# Reshaping a minibinder against a flavin-dependent oxidoreductase

We begin with a 65-residue minibinder, modeled against an LLM class flavin-dependent oxidoreductase from Actinomycetes.

Our starting design: DDVDPDNLRFFFTLVHDPEEDAWYALALDTRTGRFYEVNVDTGDIREASEDDLIDDGFFDRVKLD

Its target: MGPVAGRRRRQARRGPAPLQIEAQAVFRITDDPQPVLDAMRPTLALYIGGMGAKGRNFYNDLVRRYGFEAEAEKIQDLYLAGKKQEAEAAVPDELLRSISLIGPESHVRERIAAYREAGVTTLTITPAGATRDERAGVVEQFRAVVDRS

Folding the sequences together gives this model.
Amino acid sequence: MGPVAGRRRRQARRGPAPLQIEAQAVFRITDDPQPVLDAMRPTLALYIGGMGAKGRNFYNDLVRRYGFEAEAEKIQDLYLAGKKQEAEAAVPDELLRSISLIGPESHVRERIAAYREAGVTTLTITPAGATRDERAGVVEQFRAVVDRS
Amino acid sequence: DDVDPDNLRFFFTLVHDPEEDAWYALALDTRTGRFYEVNVDTGDIREASEDDLIDDGFFDRVKLD
């Protein structure tokens, strides 16, 4: 299952109507993806560990459903104990990568081709950037690379 | 018009509403294609304007087919 791909059960339906399948990803073109991935850690630790009451945390539940149940529990326990840096470090690289489309343009193009081959019809991205102007530039790059792919 | 929370797929980003001083998780209803903001403290769900989210640079969306 690709990152943030829909959990929709396959439904066999009559006719040739194309399936509508959406994928979601955090996006940035960069030759050095790890710092961009690592910059997501404070937000993910907050989402997974610090939002809502224990047992009623939307992000924790979502990450558990993606197959990271043990990690989601550890992150929440660390975050609620005030060990925020440890909670951030506990976010698996696999999870960061699974929700991301971050890397060199060649990598991004391969991932977009893989999404098309998998039947993804709509790609929604969150541009990785600290300011509105930076995010706008990332969106322009996203549109350009989709057009070239 | 009815949103089923089980069909919501969350982006890994937060949106701050400065008027309410509240944080919202951004979500997409996979059945309808509509966007929602979910209050991270209360769980209250409100429909979000796709155009406003795009204007603020929180996401973009393209067809691949």

The binder holds on in two main places. Its F10, F12 and L14 nestle into a hydrophobic, helical patch that includes target L44, Y47, F58 and Y59. Its C-terminal strand, meanwhile, pairs with a target strand, as binder D60, V62 and L64 make backbone hydrogen bonds to target I125, L123 and T121.

Every structure and outcome here is predicted, and none is measured. We compare each mutant with the working design, meaning the best one so far.

## Around target Y47

Our first mutant has L to Y at position 14 and R to D at position 61. Binder L14 rests on target Y47, while R61 forms a salt bridge with target E22 and leans on T124. Provided both substitutions are present, the binder's hold is predicted to loosen sharply. No reliable pose emerges, and we keep the starting design. Tyrosine may be too bulky, and aspartate may repel E22, but we cannot separate the two.

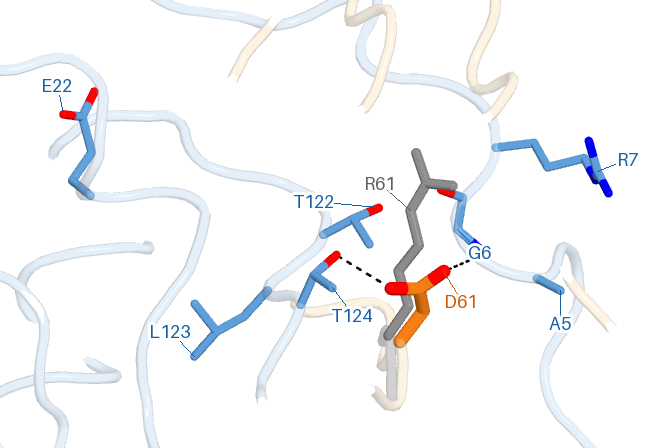
R to D at position 61 near target E22 and T124, with the old side chain gray, the new one orange and target residues blue. These views use one predicted model apiece and draw its polar contacts as dashes; the text goes by what most predictions agree on, which may be fewer bonds.

Now take L to F at position 14 alone, again replacing the leucine against target Y47. In the model, this appears to impair binding, so leucine stays. The pose is too uncertain to give contacts, but a rigid ring may fit here less well than a smaller aliphatic chain.

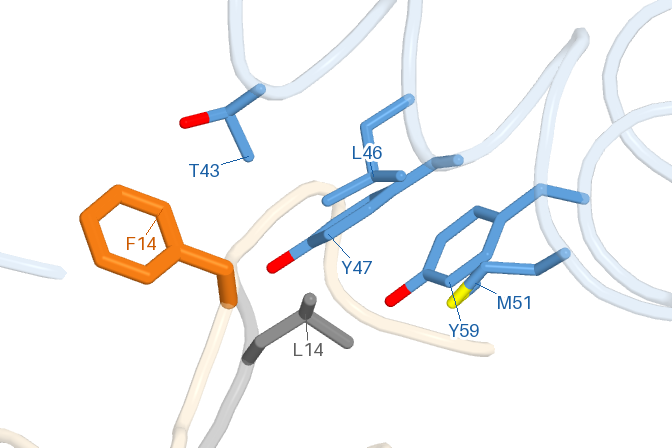
L to F at position 14, laid onto the earlier pose beside target T43, L46 and Y47.

## The loop between target Q24 and the helices

Consider F to L at position 11, where phenylalanine touches target Q24 and T124 and its backbone bonds to Y59. If tested, this mutant should come out ahead, and it becomes the working design. Leucine keeps Q24 and makes a backbone hydrogen bond to target T126. The pose shifts, giving up some contacts but bringing binder P5, D6 and R9 to target F58, R65 and Y66, respectively. Perhaps the smaller side chain lets the binder settle differently.

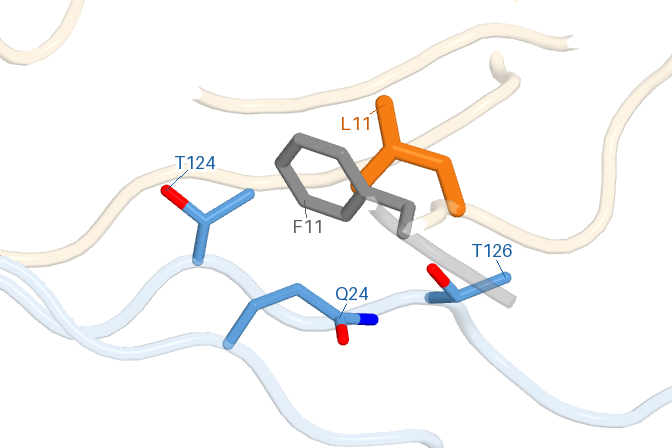
F to L at position 11, with target Q24, T124 and T126.

What about L to I at position 11, swapping that leucine on target Q24 for its isomer? This is expected to lower affinity, so we keep leucine. The pose moves, and isoleucine trades Q24 and T126 for a backbone bond to target Y47, while binder F12 loses target V26 and M40. Branching next to the backbone may suit this loop poorly.

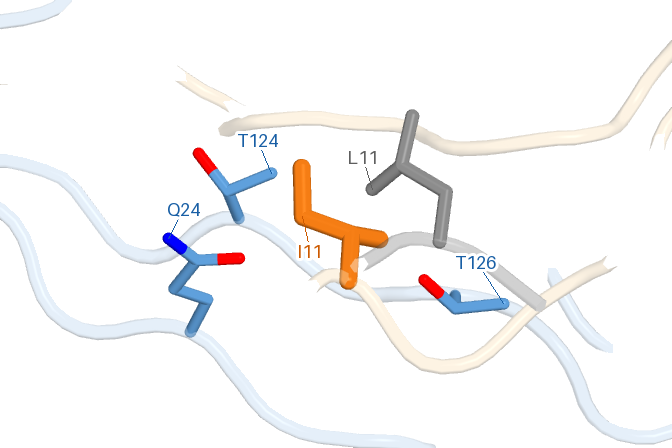
L to I at position 11, with target Q24, T124 and T126.

Next we pair F to M at position 12 with T to S at position 13. The phenylalanine sits among target V26, M40, T43, L44, Y47 and I99, and the threonine just grazes Y47. Our model estimates that the pair boosts binding, and we carry both forward. Methionine occupies the same pocket, serine stays peripheral, and a shift in pose brings binder L14 against target T43 and Y47. A flexible chain may fit the pocket more easily, though either substitution could be responsible.

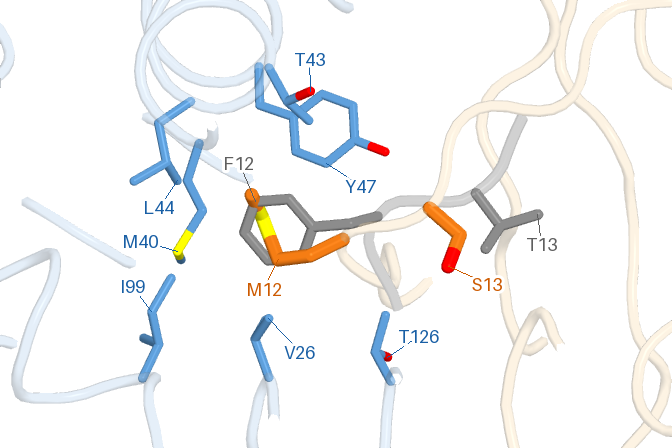
F to M at position 12 and T to S at position 13, with target V26, M40, L44, Y47, I99 and T126.

## The paired strands and their surroundings

Here we have L to M at position 26 and K to E at position 63. Both old residues make only glancing contact, L26 with target Y47 and K63 with target T121, T122 and V146. With both substitutions present, the predicted hold loosens, and we keep neither. Methionine finds no consistent partner, and glutamate skims the same residues as lysine. These contacts do not explain the loss.

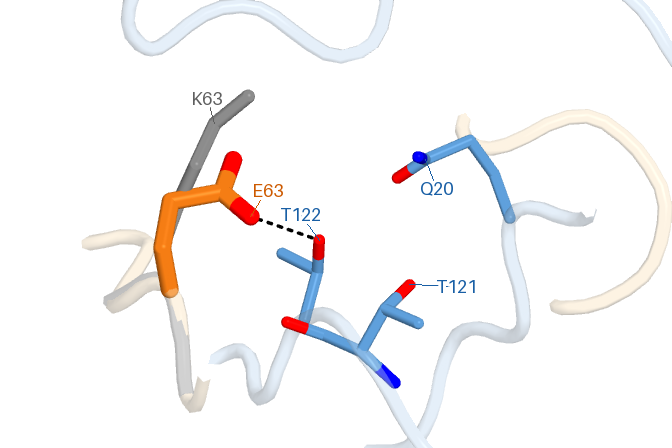
K to E at position 63, with target Q20, T121 and T122.

Now consider D to A at position 55 with F to I at position 59. The aspartate bonds through its backbone to target R132, and the phenylalanine lies on target T124. The modeled pair appears to enhance binding, so both join the working design. Those contacts survive, while binder D6 regains its salt bridge to target R65 and binder L28 reaches target Q24. Isoleucine may sit more neatly on the strand, but we cannot credit it alone.

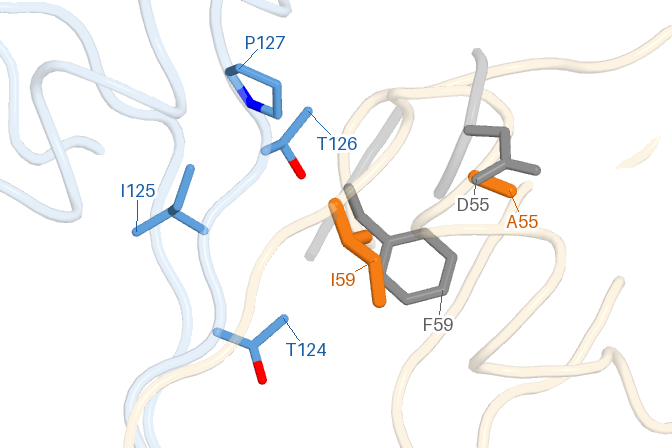
F to I at position 59 and D to A at position 55, with target T124 through P127.

Take R to V at position 61. The arginine has a salt bridge to target E22, a hydrogen bond to T124 and a backbone bond to R143. If tested, valine should come out about level with the working design, so arginine stays. Of those partners valine touches only T124, although contacts appear elsewhere, including binder L14 on target Y47. The salt bridge may be dispensable, or valine's preference for strands may offset its loss.

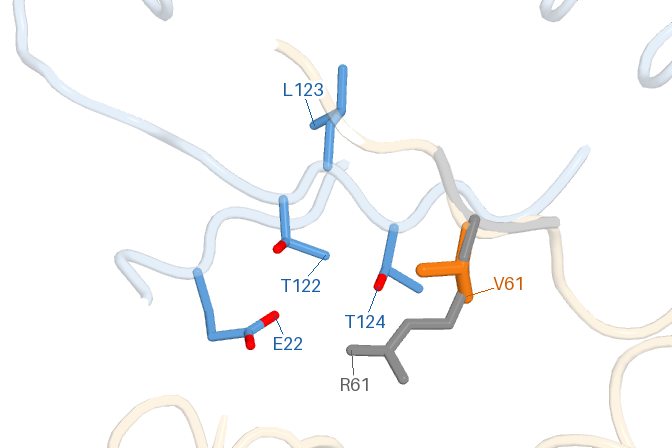
R to V at position 61, with target E22, T122, L123 and T124.

## The aromatic patch

This mutant combines L to A at position 14 with F to I at position 58. Binder L14 now rests on target L46, and binder F58 only brushes target I125, T126 and P127. The pair is expected to lower affinity greatly, and we leave it behind. Alanine contacts target Y47, isoleucine remains marginal, and binder D60, K63 and D65 lose contacts with target F142, Q20 and T121. Lost hydrophobic bulk could hurt either the interface or the binder's own fold.

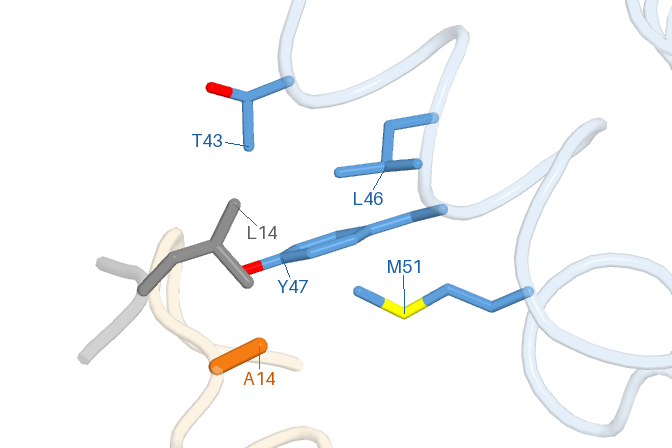
L to A at position 14, with target T43, L46, Y47 and M51.

We turn to F to L at position 10, where the ring meets target Y47, M51 and Y59. Our model estimates that this boosts binding, and we adopt it. Leucine keeps those partners and adds target F58, which binder L8 now touches too. A smaller, more pliable side chain probably fits better among the target's rings.

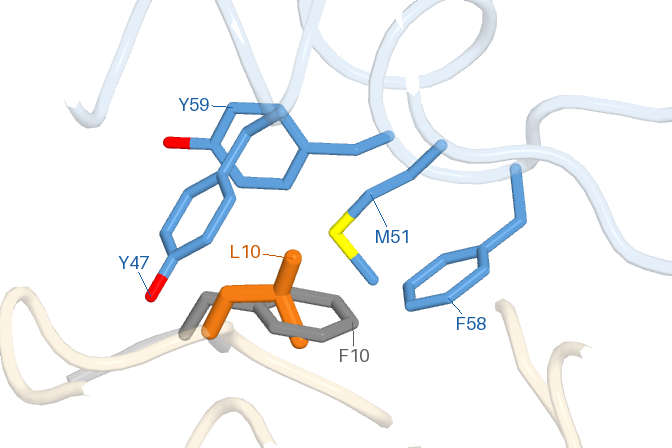
F to L at position 10, with target Y47, M51, F58 and Y59.

Next come L to I at position 11 and V to T at position 40. The leucine touches target Q24 and bonds through its backbone to Y47, and the valine lies against target M51. Provided both substitutions are present, the predicted hold loosens, so neither is kept. Isoleucine exchanges Q24 for target T126, while threonine still meets M51. The earlier isoleucine mutant suggests that position 11 contributes, though a hydroxyl beside methionine may also carry a cost.

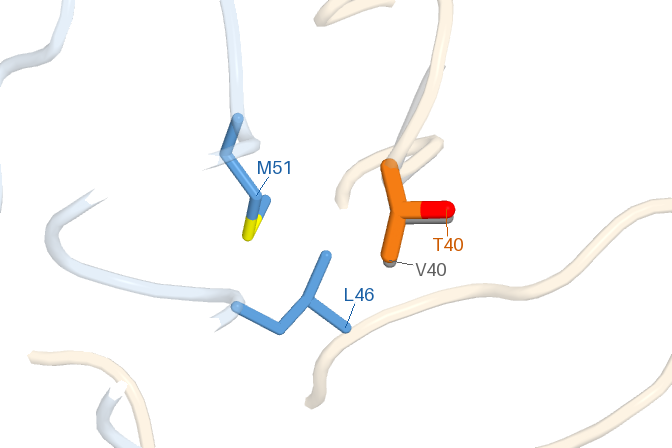
V to T at position 40, with target L46 and M51.

Now try L to F at position 10 with K to S at position 63. The leucine sits among target Y47, M51, F58 and Y59, and the lysine hydrogen-bonds to target T122. As modeled, the pair appears to impair binding, and the working design stands. Positions 8 and 10 lose target F58, and serine lacks the T122 bond. That fits the preference for leucine at 10, leaving the serine's share unknown.

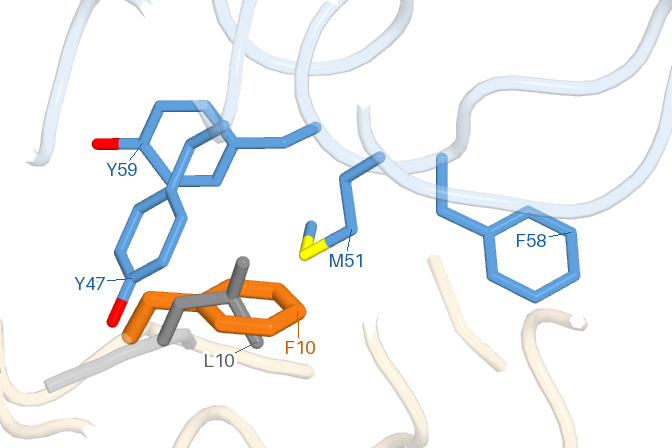
L to F at position 10, with target Y47, M51, F58 and Y59.

## The face of the target's sheet and the neighboring helices

Consider L to A at position 11 with F to E at position 35, replacing side chains that cover target Q24 and T124, respectively. If tested, this mutant should come out far behind, and we set it aside. It yields no dependable pose. Stripping hydrophobic cover from the sheet while adding a charge is a plausible cause, but we cannot divide the blame.

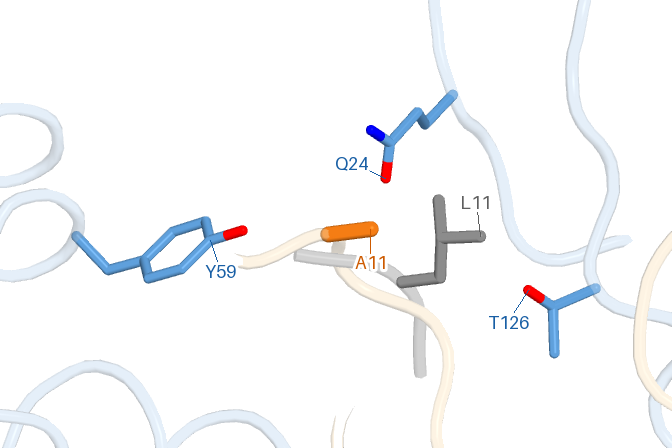
L to A at position 11, with target Q24, Y59 and T126.

Then there is L to N at position 11 alone, replacing the leucine on target Q24 with a polar residue of similar size. This is expected to lower affinity greatly, so leucine remains. Yet asparagine hydrogen-bonds to target Q24 and T126 and keeps the backbone bond to Y47. Those new bonds may not repay the cost of taking an amide out of water.

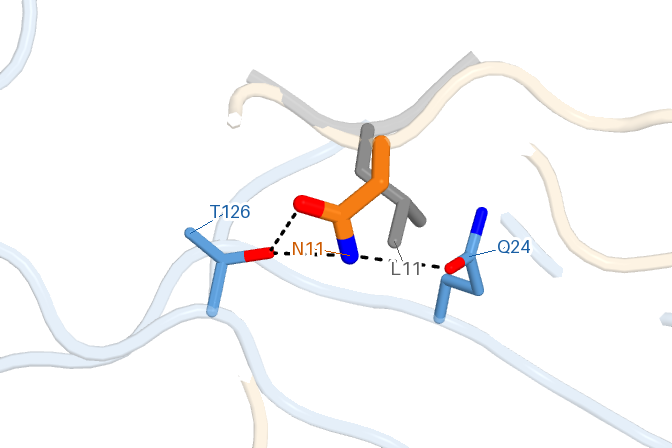
L to N at position 11, with target Q24 and T126.

What about I to K at position 59, where isoleucine rests on target T124? Our model estimates that this severely diminishes binding, and we keep isoleucine. There is no trustworthy pose to inspect. Since both phenylalanine and isoleucine are accommodated, the likely trouble is a charge in a spot suited to nonpolar contact.

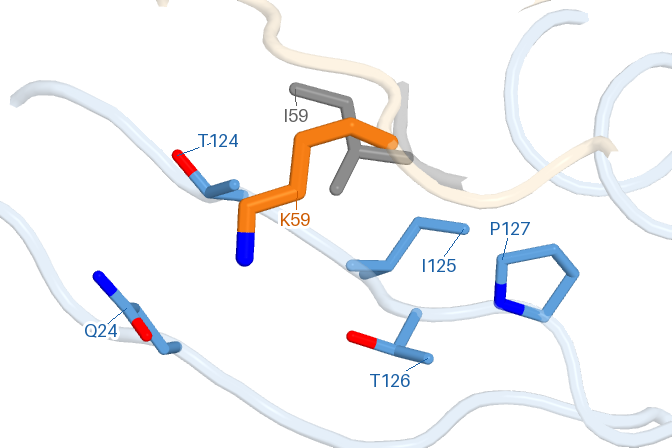
I to K at position 59, with target Q24 and T124 through P127.

Take T to V at position 30, where threonine leans on target E22. With valine present, the binder's hold is predicted to stay about the same, and we retain threonine. The similarly shaped valine makes the same contact, which suggests that the hydroxyl adds little.

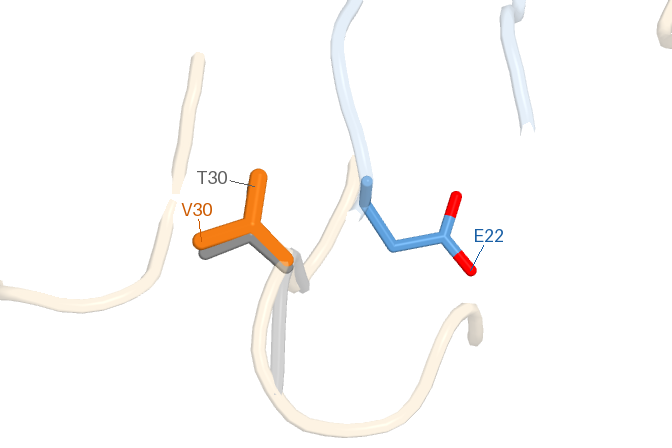
T to V at position 30, with target E22.

Now we pair L to T at position 10 with L to A at position 14. Binder L10 touches target Y47, M51, F58 and Y59, and binder L14 touches target L46 and Y47. The modeled pair appears to impair binding, so both leucines stay. Threonine keeps only Y47 and Y59, and alanine scarcely reaches Y47. Together, the shorter side chains probably leave the patch underfilled.

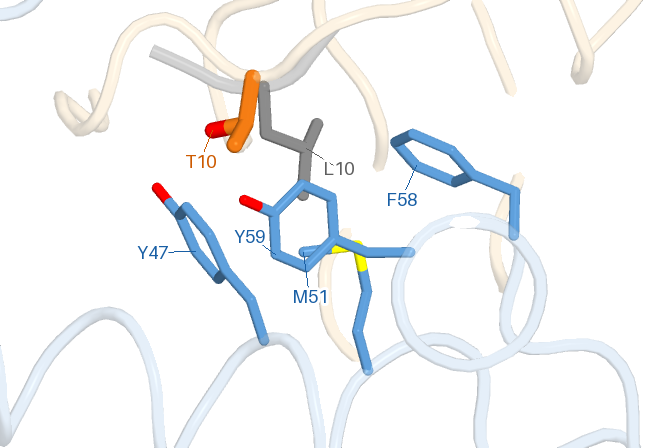
L to T at position 10, with target Y47, M51, F58 and Y59.

## The interface as a whole

Our best design carries F to L at positions 10 and 11, F to M at 12, T to S at 13, D to A at 55 and F to I at 59. It is predicted to bind far better than the start, with a confidently modeled interface.

Its sequence: DDVDPDNLRLLMSLVHDPEEDAWYALALDTRTGRFYEVNVDTGDIREASEDDLIADGFIDRVKLD

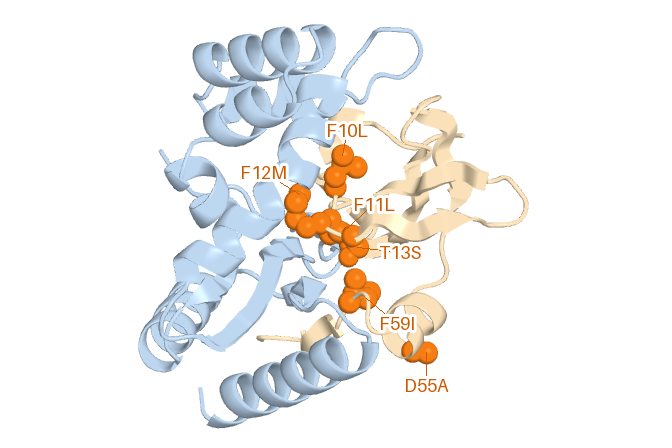
The whole final complex, with the target pale blue, the binder pale orange and side chains that differ from the start as orange spheres.

So what does this target want? The predictions favor medium-sized hydrophobic side chains: leucine at binder position 10 among the target's aromatic rings, leucine at 11 against target Q24, and leucine at 14 beside target L46 and Y47. They also favor a design with methionine at 12 in the hydrophobic pocket and isoleucine at 59 on target T124, although each arrives with a second substitution.

The favored design keeps its strand pairing through binder D60, V62 and L64, with D60 forming a salt bridge to target R143, but we never vary those residues. Binder positions 30 and 61 both tolerate valine.

The predictions disfavor phenylalanine at 10, 11 or 14, isoleucine at 11, and especially asparagine at 11 or lysine at 59. Trimming 10, 11 or 14, or putting a charge at 35, also looks unfavorable, though only paired substitutions support that. Above all, they favor a snug nonpolar fit at these central positions over extra bulk or extra hydrogen bonds.